# Refining a nanobody against the receptor-like kinase At3g14840

The target is a segment of At3g14840, a probable leucine-rich repeat receptor-like serine/threonine-protein kinase from rosid plants. All structures and binding outcomes described here are computed, not measured.

Target sequence: MTALTSLSIATNSFSGPIPKELGNLKELTMLAFGSNNFSGTLPPELGNLVKLKELYMDSCRFSGEIPSTFAKLTNMQLL

Starting nanobody: QVQLVESVGGLVQPGDSLRLSCAASGPTSGIYFMAWFRQVPGKEREFVSHINTRGRTNYADSVEGRFTISRDSAKRTVYLQMNTLAPEDTAAYYCAAFYSHRLSSGMSLLRWSWGQGTLVTVSS

Predicted starting complex, target first:
Amino acid sequence: MTALTSLSIATNSFSGPIPKELGNLKELTMLAFGSNNFSGTLPPELGNLVKLKELYMDSCRFSGEIPSTFAKLTNMQLL
Amino acid sequence: QVQLVESVGGLVQPGDSLRLSCAASGPTSGIYFMAWFRQVPGKEREFVSHINTRGRTNYADSVEGRFTISRDSAKRTVYLQMNTLAPEDTAAYYCAAFYSHRLSSGMSLLRWSWGQGTLVTVSS
Repeated sequence: MTALTSLSIATNSFSGPIPKELGNLKELTMLAFGSNNFSGTLPPELGNLVKLKELYMDSCRFSGEIPSTFAKLTNMQLL
Repeated sequence: QVQLVESVGGLVQPGDSLRLSCAASGPTSGIYFMAWFRQVPGKEREFVSHINTRGRTNYADSVEGRFTISRDSAKRTVYLQMNTLAPEDTAAYYCAAFYSHRLSSGMSLLRWSWGQGTLVTVSS
């Protein structure tokens, strides 16, 4: 689909749920959508982004639990 | 950062049981779930189980029905009860925590913290 490796839409006034289609961007190593008015639950499809090293999602209005599929994101901390 | 200390593993016989524990310390309020992974040398680290802050559990197919993850929130400790052990379960077992780590800039990242690993050997 796409070779995009970095995506940031952080620090804006976006609202509503995070689109599950972001899980299709499987080459992402960085995703930032924090500091927005995003709401709802996090889509489990984000667990498909197994190459992620950084995820910034603070300062939004998410509810519910962190999806169990996020356990697949094992590259997000190898310090 | 979150620090994790695992109990000592062991050498056991097929069919035996063993219980691992893992104590978390440091800024534990940001932990979303705690997990166990395992690794045979030369292979990728494999998911075993996790438990979230509400007590919901998930298991790899290879261990479901034999292993049970649980937690004691008062002690900030997670356990892995391993029953009906087989030689295929021989591995280094790692406790892990998935948590929000606050940077000096004030932003927060999601990341894993890992224990040192503990060896479980099931004789063949």

Numbering runs sequentially along each chain, without an antibody scheme. Target residues are always labelled as such; all others belong to the nanobody.

The starting design lays its CDR3 loop along a target strand, where Leu110 forms a backbone hydrogen bond with target Leu55. Phe33, Phe98 and Trp112 gather around the helix bearing target Phe70 and Ala71. In CDR2, Arg54 and Arg56 form salt bridges with target Glu65. Each new design is made from the incumbent, the best so far, and compared with it.

## Design 1: Asn58 to Arg, Phe98 to Asn, Ser108 to Gly

This design ranks lower and has no reliable pose. In CDR3, Phe98 lay against target Phe70 and Met76, and Ser108 against target Asp58, while Asn58 in CDR2 only grazed the surface. A small polar asparagine probably covers the hydrophobic patch poorly.

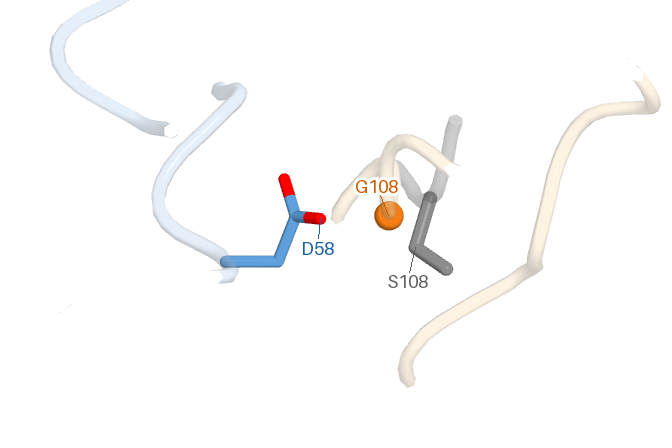
Ser108 to Gly beside target Asp58, with the old side chain gray, the new one orange and the target blue. Only one of the repeated predictions is pictured each time, with dashes for its possible hydrogen bonds; the description keeps to bonds found in a majority of the models.

## Design 2: Ser108 to Gly, Leu110 to Phe

Computed binding goes down, and the placement becomes uncertain. Leu110 nestled among target Leu55, Met57 and Met76. Phenylalanine may fit there awkwardly, or glycine may loosen the loop.

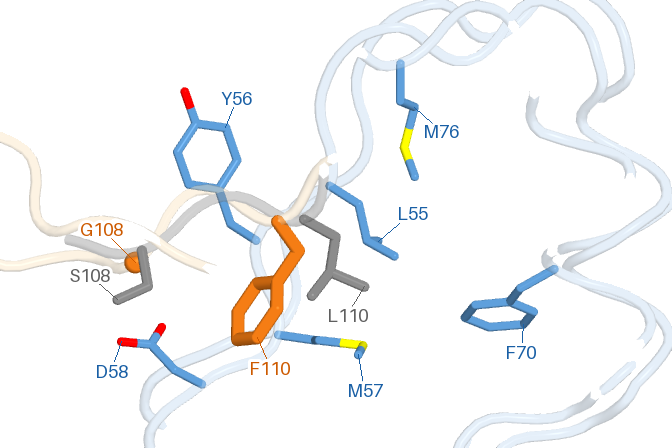
Leu110 to Phe and Ser108 to Gly, near target Leu55, Met57, Asp58 and Met76.

## Design 3: Arg54 to Gly, Met107 to Gly

The pair is predicted to be harmful, and no clear pose emerges. Glycine can replace neither the Arg54 salt bridge to target Glu65 nor the Met107 contact with target Tyr56, so either loss could matter.

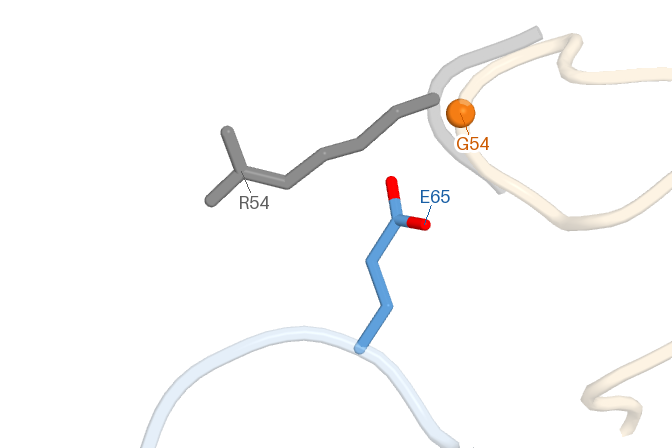
Arg54 to Gly beside target Glu65.

## Design 4: Asn58 to Ser, Met107 to Arg

These mutations are predicted to be harmless, ranking about level, and are not kept. Arg107 rests on target Tyr56 as methionine did, suggesting that its long stem serves similarly. Ser58 makes no lasting contact.

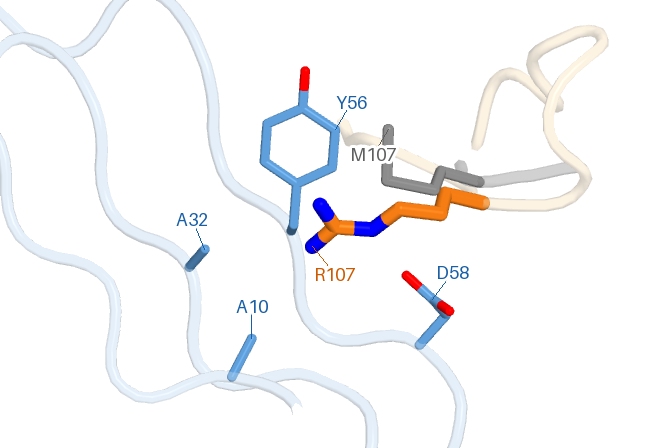
Met107 to Arg near target Tyr56 and Asp58.

## Design 5: Tyr32 to Ile, Phe33 to Asp

A weaker binder is expected, with no dependable pose. These CDR1 rings covered target Ile66, Phe70 and Ala71, a nonpolar surface where aspartate's charge is probably costly to bury.

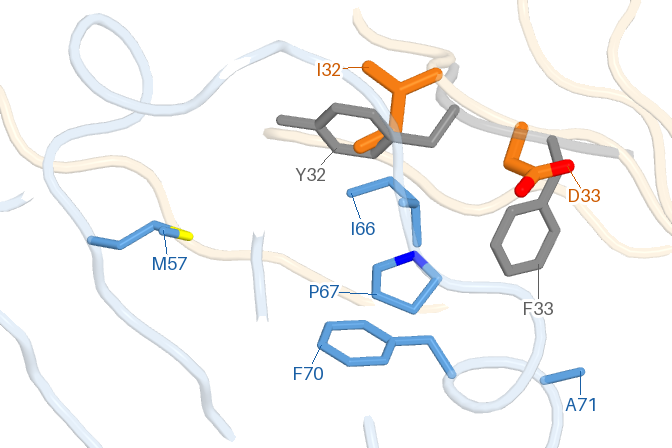
Phe33 to Asp and Tyr32 to Ile, near target Ile66, Phe70 and Ala71.

## Design 6: Asn58 to Val, Leu103 to Ile, Leu110 to Arg

The combination ranks lower and cannot be placed confidently. Asn58 and CDR3's Leu103 made only glancing contacts, so suspicion falls on Arg110, which brings charge to a position facing target Leu55 and Met57.

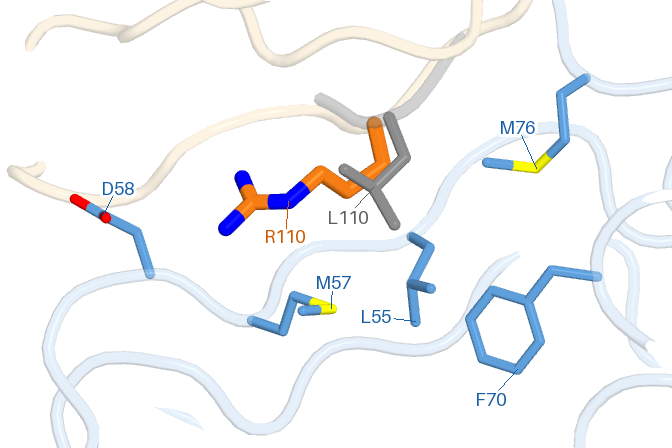
Leu110 to Arg near target Leu55, Met57 and Met76.

## Design 7: Ser108 to Trp, Leu109 to Tyr, Leu110 to Gly

These mutations are expected to reduce affinity, and the pose is unresolved. Leu109 lay across target Glu54 and Tyr56. Larger rings may crowd this strand, while glycine removes the hydrophobic side chain at 110.

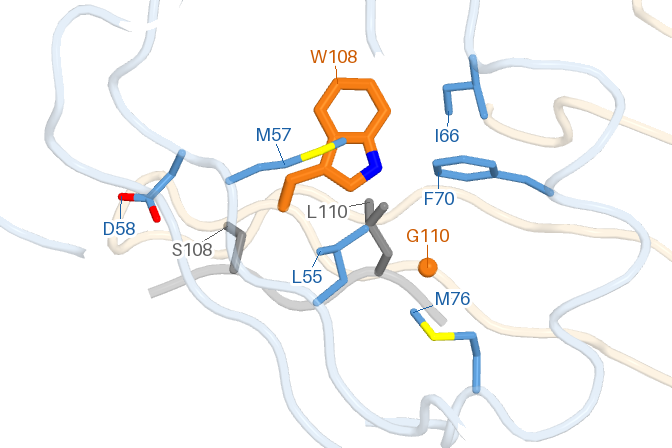
Ser108 to Trp and Leu110 to Gly, near target Leu55, Met57 and Asp58.

## Design 8: Arg111 to Thr, Trp112 to Phe

Computed binding goes up sharply, making this the incumbent. Arg111 simply leaned on target Gln77, whereas Thr111 hydrogen-bonds to the backbone of target Met76, Gln77 and Leu78. Phe112 gives up tryptophan's hydrogen bond to target Leu73 but pairs its own backbone with that of target Met76. The smaller side chains may let CDR3 settle closer to this target loop.

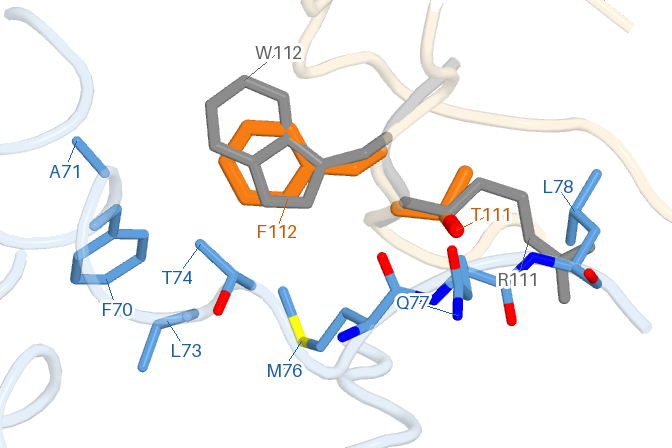
Trp112 to Phe and Arg111 to Thr, near target Leu73, Met76, Gln77 and Leu78.

## Design 9: Leu109 to Ile, Phe112 to Trp

This design ranks below the new incumbent. Ile109 adds contact with target Glu54, and Trp112 regains its bond to target Leu73, but positions 111 and 112 lose their hydrogen bonds to target Met76. Here the gains may be too small to cover that loss.

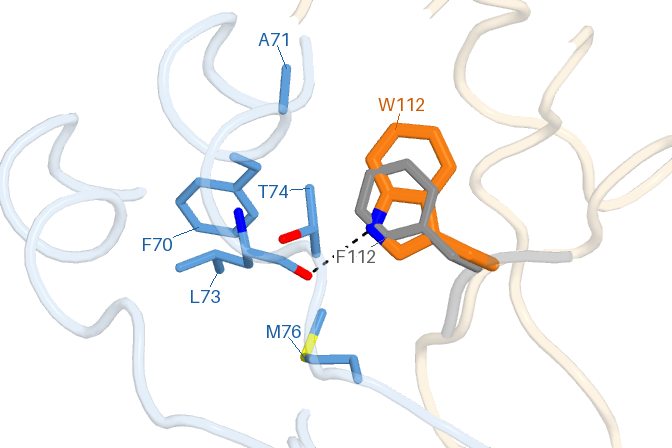
Phe112 to Trp near target Ala71, Leu73, Thr74 and Met76.

## Design 10: Ser29 to Asp, Leu109 to Ile, Leu110 to Trp

This is expected to be a stronger binder, and all three mutations carry forward. Trp110 keeps the backbone bond to target Leu55, reaches target Ile66 and hydrogen-bonds to target Asp58. Nearby, Tyr32 gains a bond to the backbone of target Ile66.

Ile109 again touches target Glu54, while Asp29 in CDR1 has no stable contact. The bonds to target Met76 disappear here too, but tryptophan's broad ring and NH donor plausibly compensate.

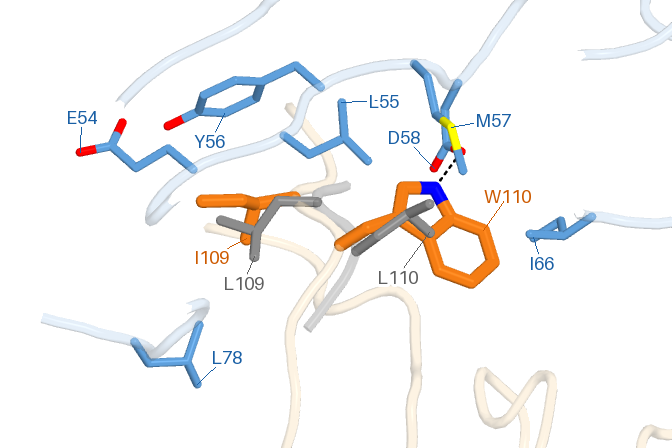
Leu110 to Trp and Leu109 to Ile, near target Glu54, Leu55, Asp58 and Ile66.

## Design 11: Tyr32 to Ile, Thr111 to Ala

Computed binding falls steeply, leaving no trustworthy pose. Tyr32 and Thr111 bonded to the target backbone at Ile66 and Gln77, respectively. Both replacements are smaller and lack a hydroxyl, probably sacrificing packing as well as hydrogen bonding.

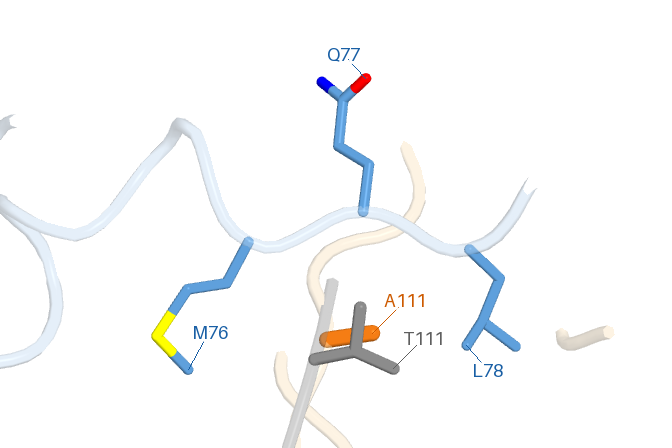
Thr111 to Ala near target Met76, Gln77 and Leu78.

## Design 12: Phe33 to Trp, Tyr99 to Arg, Ser108 to Glu

Together these are predicted to be harmful. Trp33 touches more of the target, and Glu108 hydrogen-bonds to target Met57 and Ser59, while Arg99 in CDR3 finds no steady partner. However, Glu108 puts negative charge beside target Asp58, and repulsion may outweigh the added contacts.

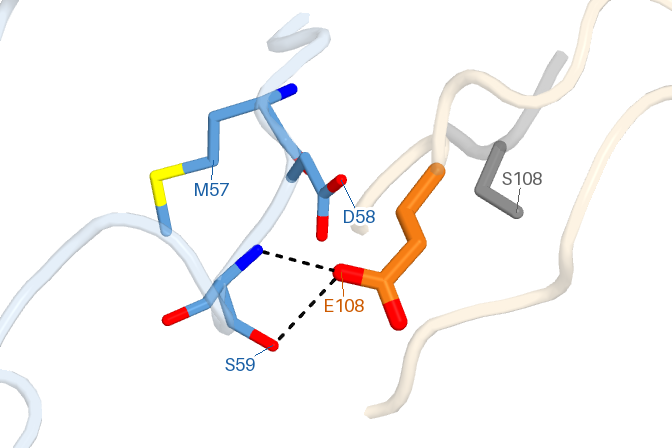
Ser108 to Glu near target Met57, Asp58 and Ser59.

## Design 13: Tyr32 to Phe, Ile109 to Arg, Thr111 to Ile

The result ranks far lower. Phe32 and Ile111 still touch the target but lose their predecessors' hydrogen bonds to its backbone. New bonds from Arg109 to the backbone of target Lys53 and Gln77 apparently do not make up the difference.

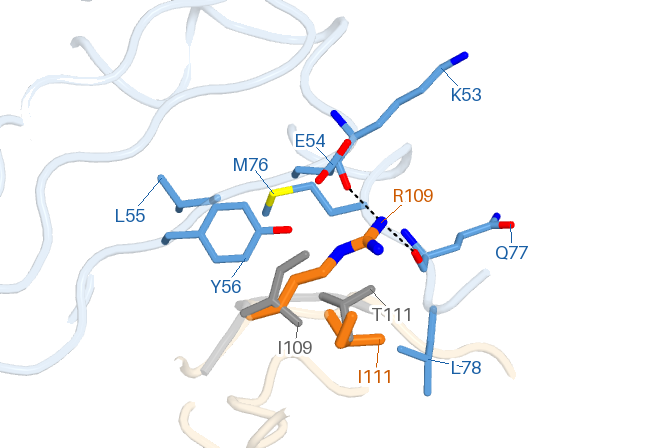
Ile109 to Arg and Thr111 to Ile, near target Lys53, Glu54, Gln77 and Leu78.

## Design 14: Tyr32 to Phe, Leu103 to Pro

Affinity is expected to drop. Phe32 stays against target Ile66 without the hydrogen bond, hinting that the hydroxyl matters. Pro103 loses a faint contact with target Tyr56 and may also distort CDR3.

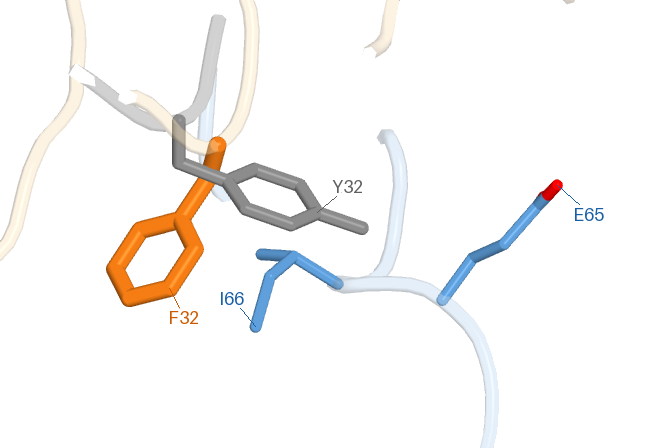
Tyr32 to Phe beside target Glu65 and Ile66.

## Design 15: Arg54 to Tyr, Phe98 to Lys

A much weaker binder is predicted, with no settled pose. Tyrosine cannot keep the salt bridge to target Glu65, and lysine would put charge among target Ile66, Phe70 and Met76. Either could explain the decline.

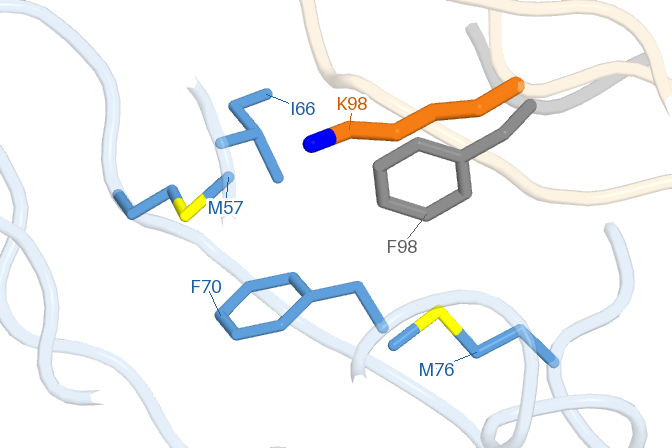
Phe98 to Lys, laid onto the incumbent's pose, near target Ile66, Phe70 and Met76.

## Design 16: Tyr99 to His, Phe112 to Trp

This pair is expected to enhance affinity and gives a new incumbent. Trp112 trades packing against target Leu73, Thr74 and Met76 for a hydrogen bond to the backbone of target Phe70. His50 in CDR2 gains a bond to target Ser68, while Thr111 loses its bond to target Gln77.

Trp112 sits differently than in design 9, suggesting that its value depends on its neighbours. His99 loses tyrosine's light touch on target Leu78, and the contacts do not explain its role.

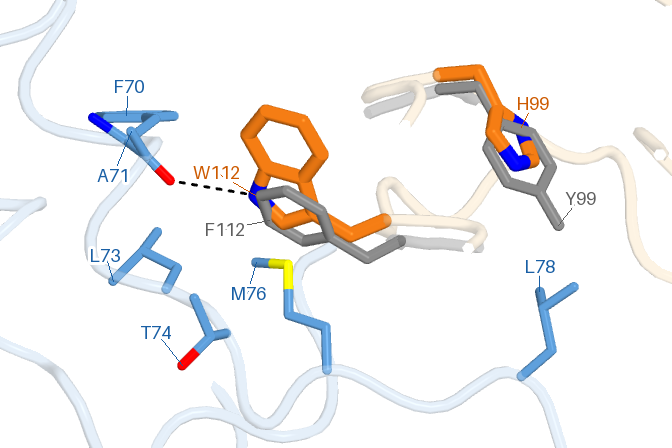
Phe112 to Trp and Tyr99 to His, near target Phe70, Ala71 and Leu78.

## Design 17: Tyr32 to Met, Arg56 to Phe

These mutations are predicted to be very harmful, and no convincing pose remains. Methionine lacks the ring and hydroxyl that suited target Ile66, and phenylalanine cannot form a salt bridge with target Glu65. The grip on that loop probably suffers.

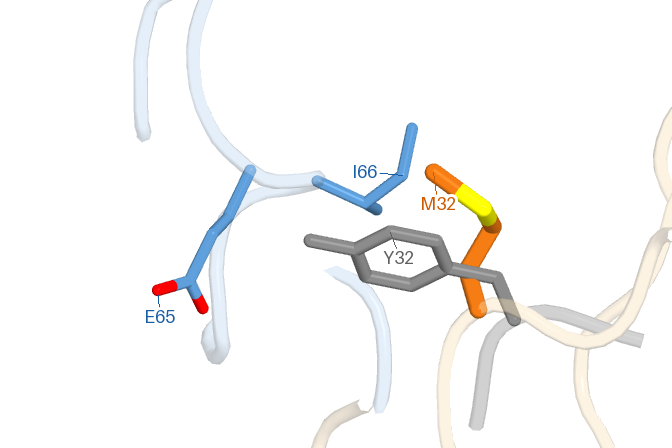
Tyr32 to Met beside target Glu65 and Ile66.

## Design 18: Tyr32 to Ile, His101 to Gln, Ile109 to Ala

Computed binding goes down substantially. Ile32 loses the hydrogen bond to target Ile66, and Ala109 no longer reaches target Glu54. These seem likelier causes than Gln101 in CDR3, which preserves contact with target Leu78.

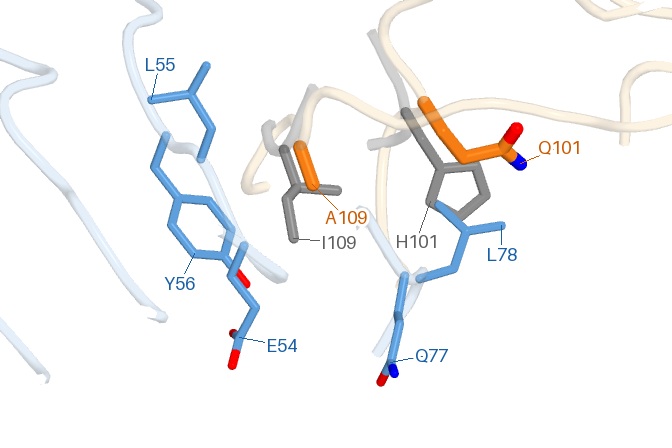
Ile109 to Ala and His101 to Gln, near target Glu54, Tyr56 and Leu78.

## The final design

Design 16 is the best overall, ranking far above the start with a confidently predicted interface. It carries Ser29 to Asp, Tyr99 to His, Leu109 to Ile, Leu110 to Trp and Arg111 to Thr, while position 112 returns to tryptophan.

Final nanobody: QVQLVESVGGLVQPGDSLRLSCAASGPTDGIYFMAWFRQVPGKEREFVSHINTRGRTNYADSVEGRFTISRDSAKRTVYLQMNTLAPEDTAAYYCAAFHSHRLSSGMSIWTWSWGQGTLVTVSS

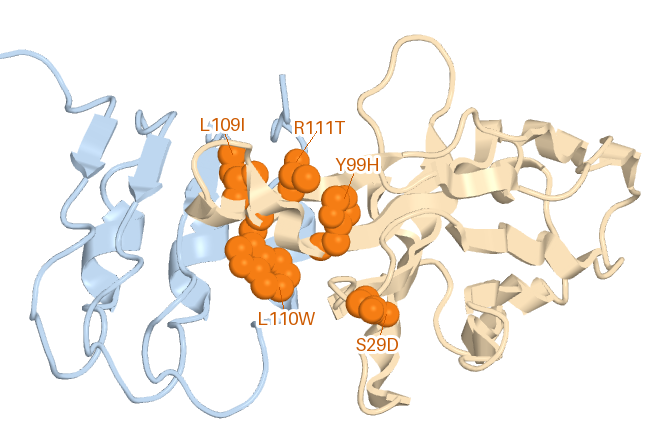
The final complex, with the target pale blue, the nanobody pale orange and side chains that differ from the start as orange spheres.

## What this target wants

Because the mutations come in groups, preferences at single positions are inferences. In CDR3, the predictions favor Trp110, which combines packing with hydrogen bonds to target Leu55 and Asp58, followed by a small polar Thr111 and an aromatic residue at 112. They also favor keeping Phe33 and Phe98 on the hydrophobic surface around target Ile66 and Phe70, Tyr32 bonded to the target backbone, and positive Arg54 and Arg56 beside target Glu65.

The predictions disfavor charge at 33, 98 or 110, an acid next to target Asp58, glycine along the contacting stretch of CDR3, and loss of the hydroxyl at 32 or 111.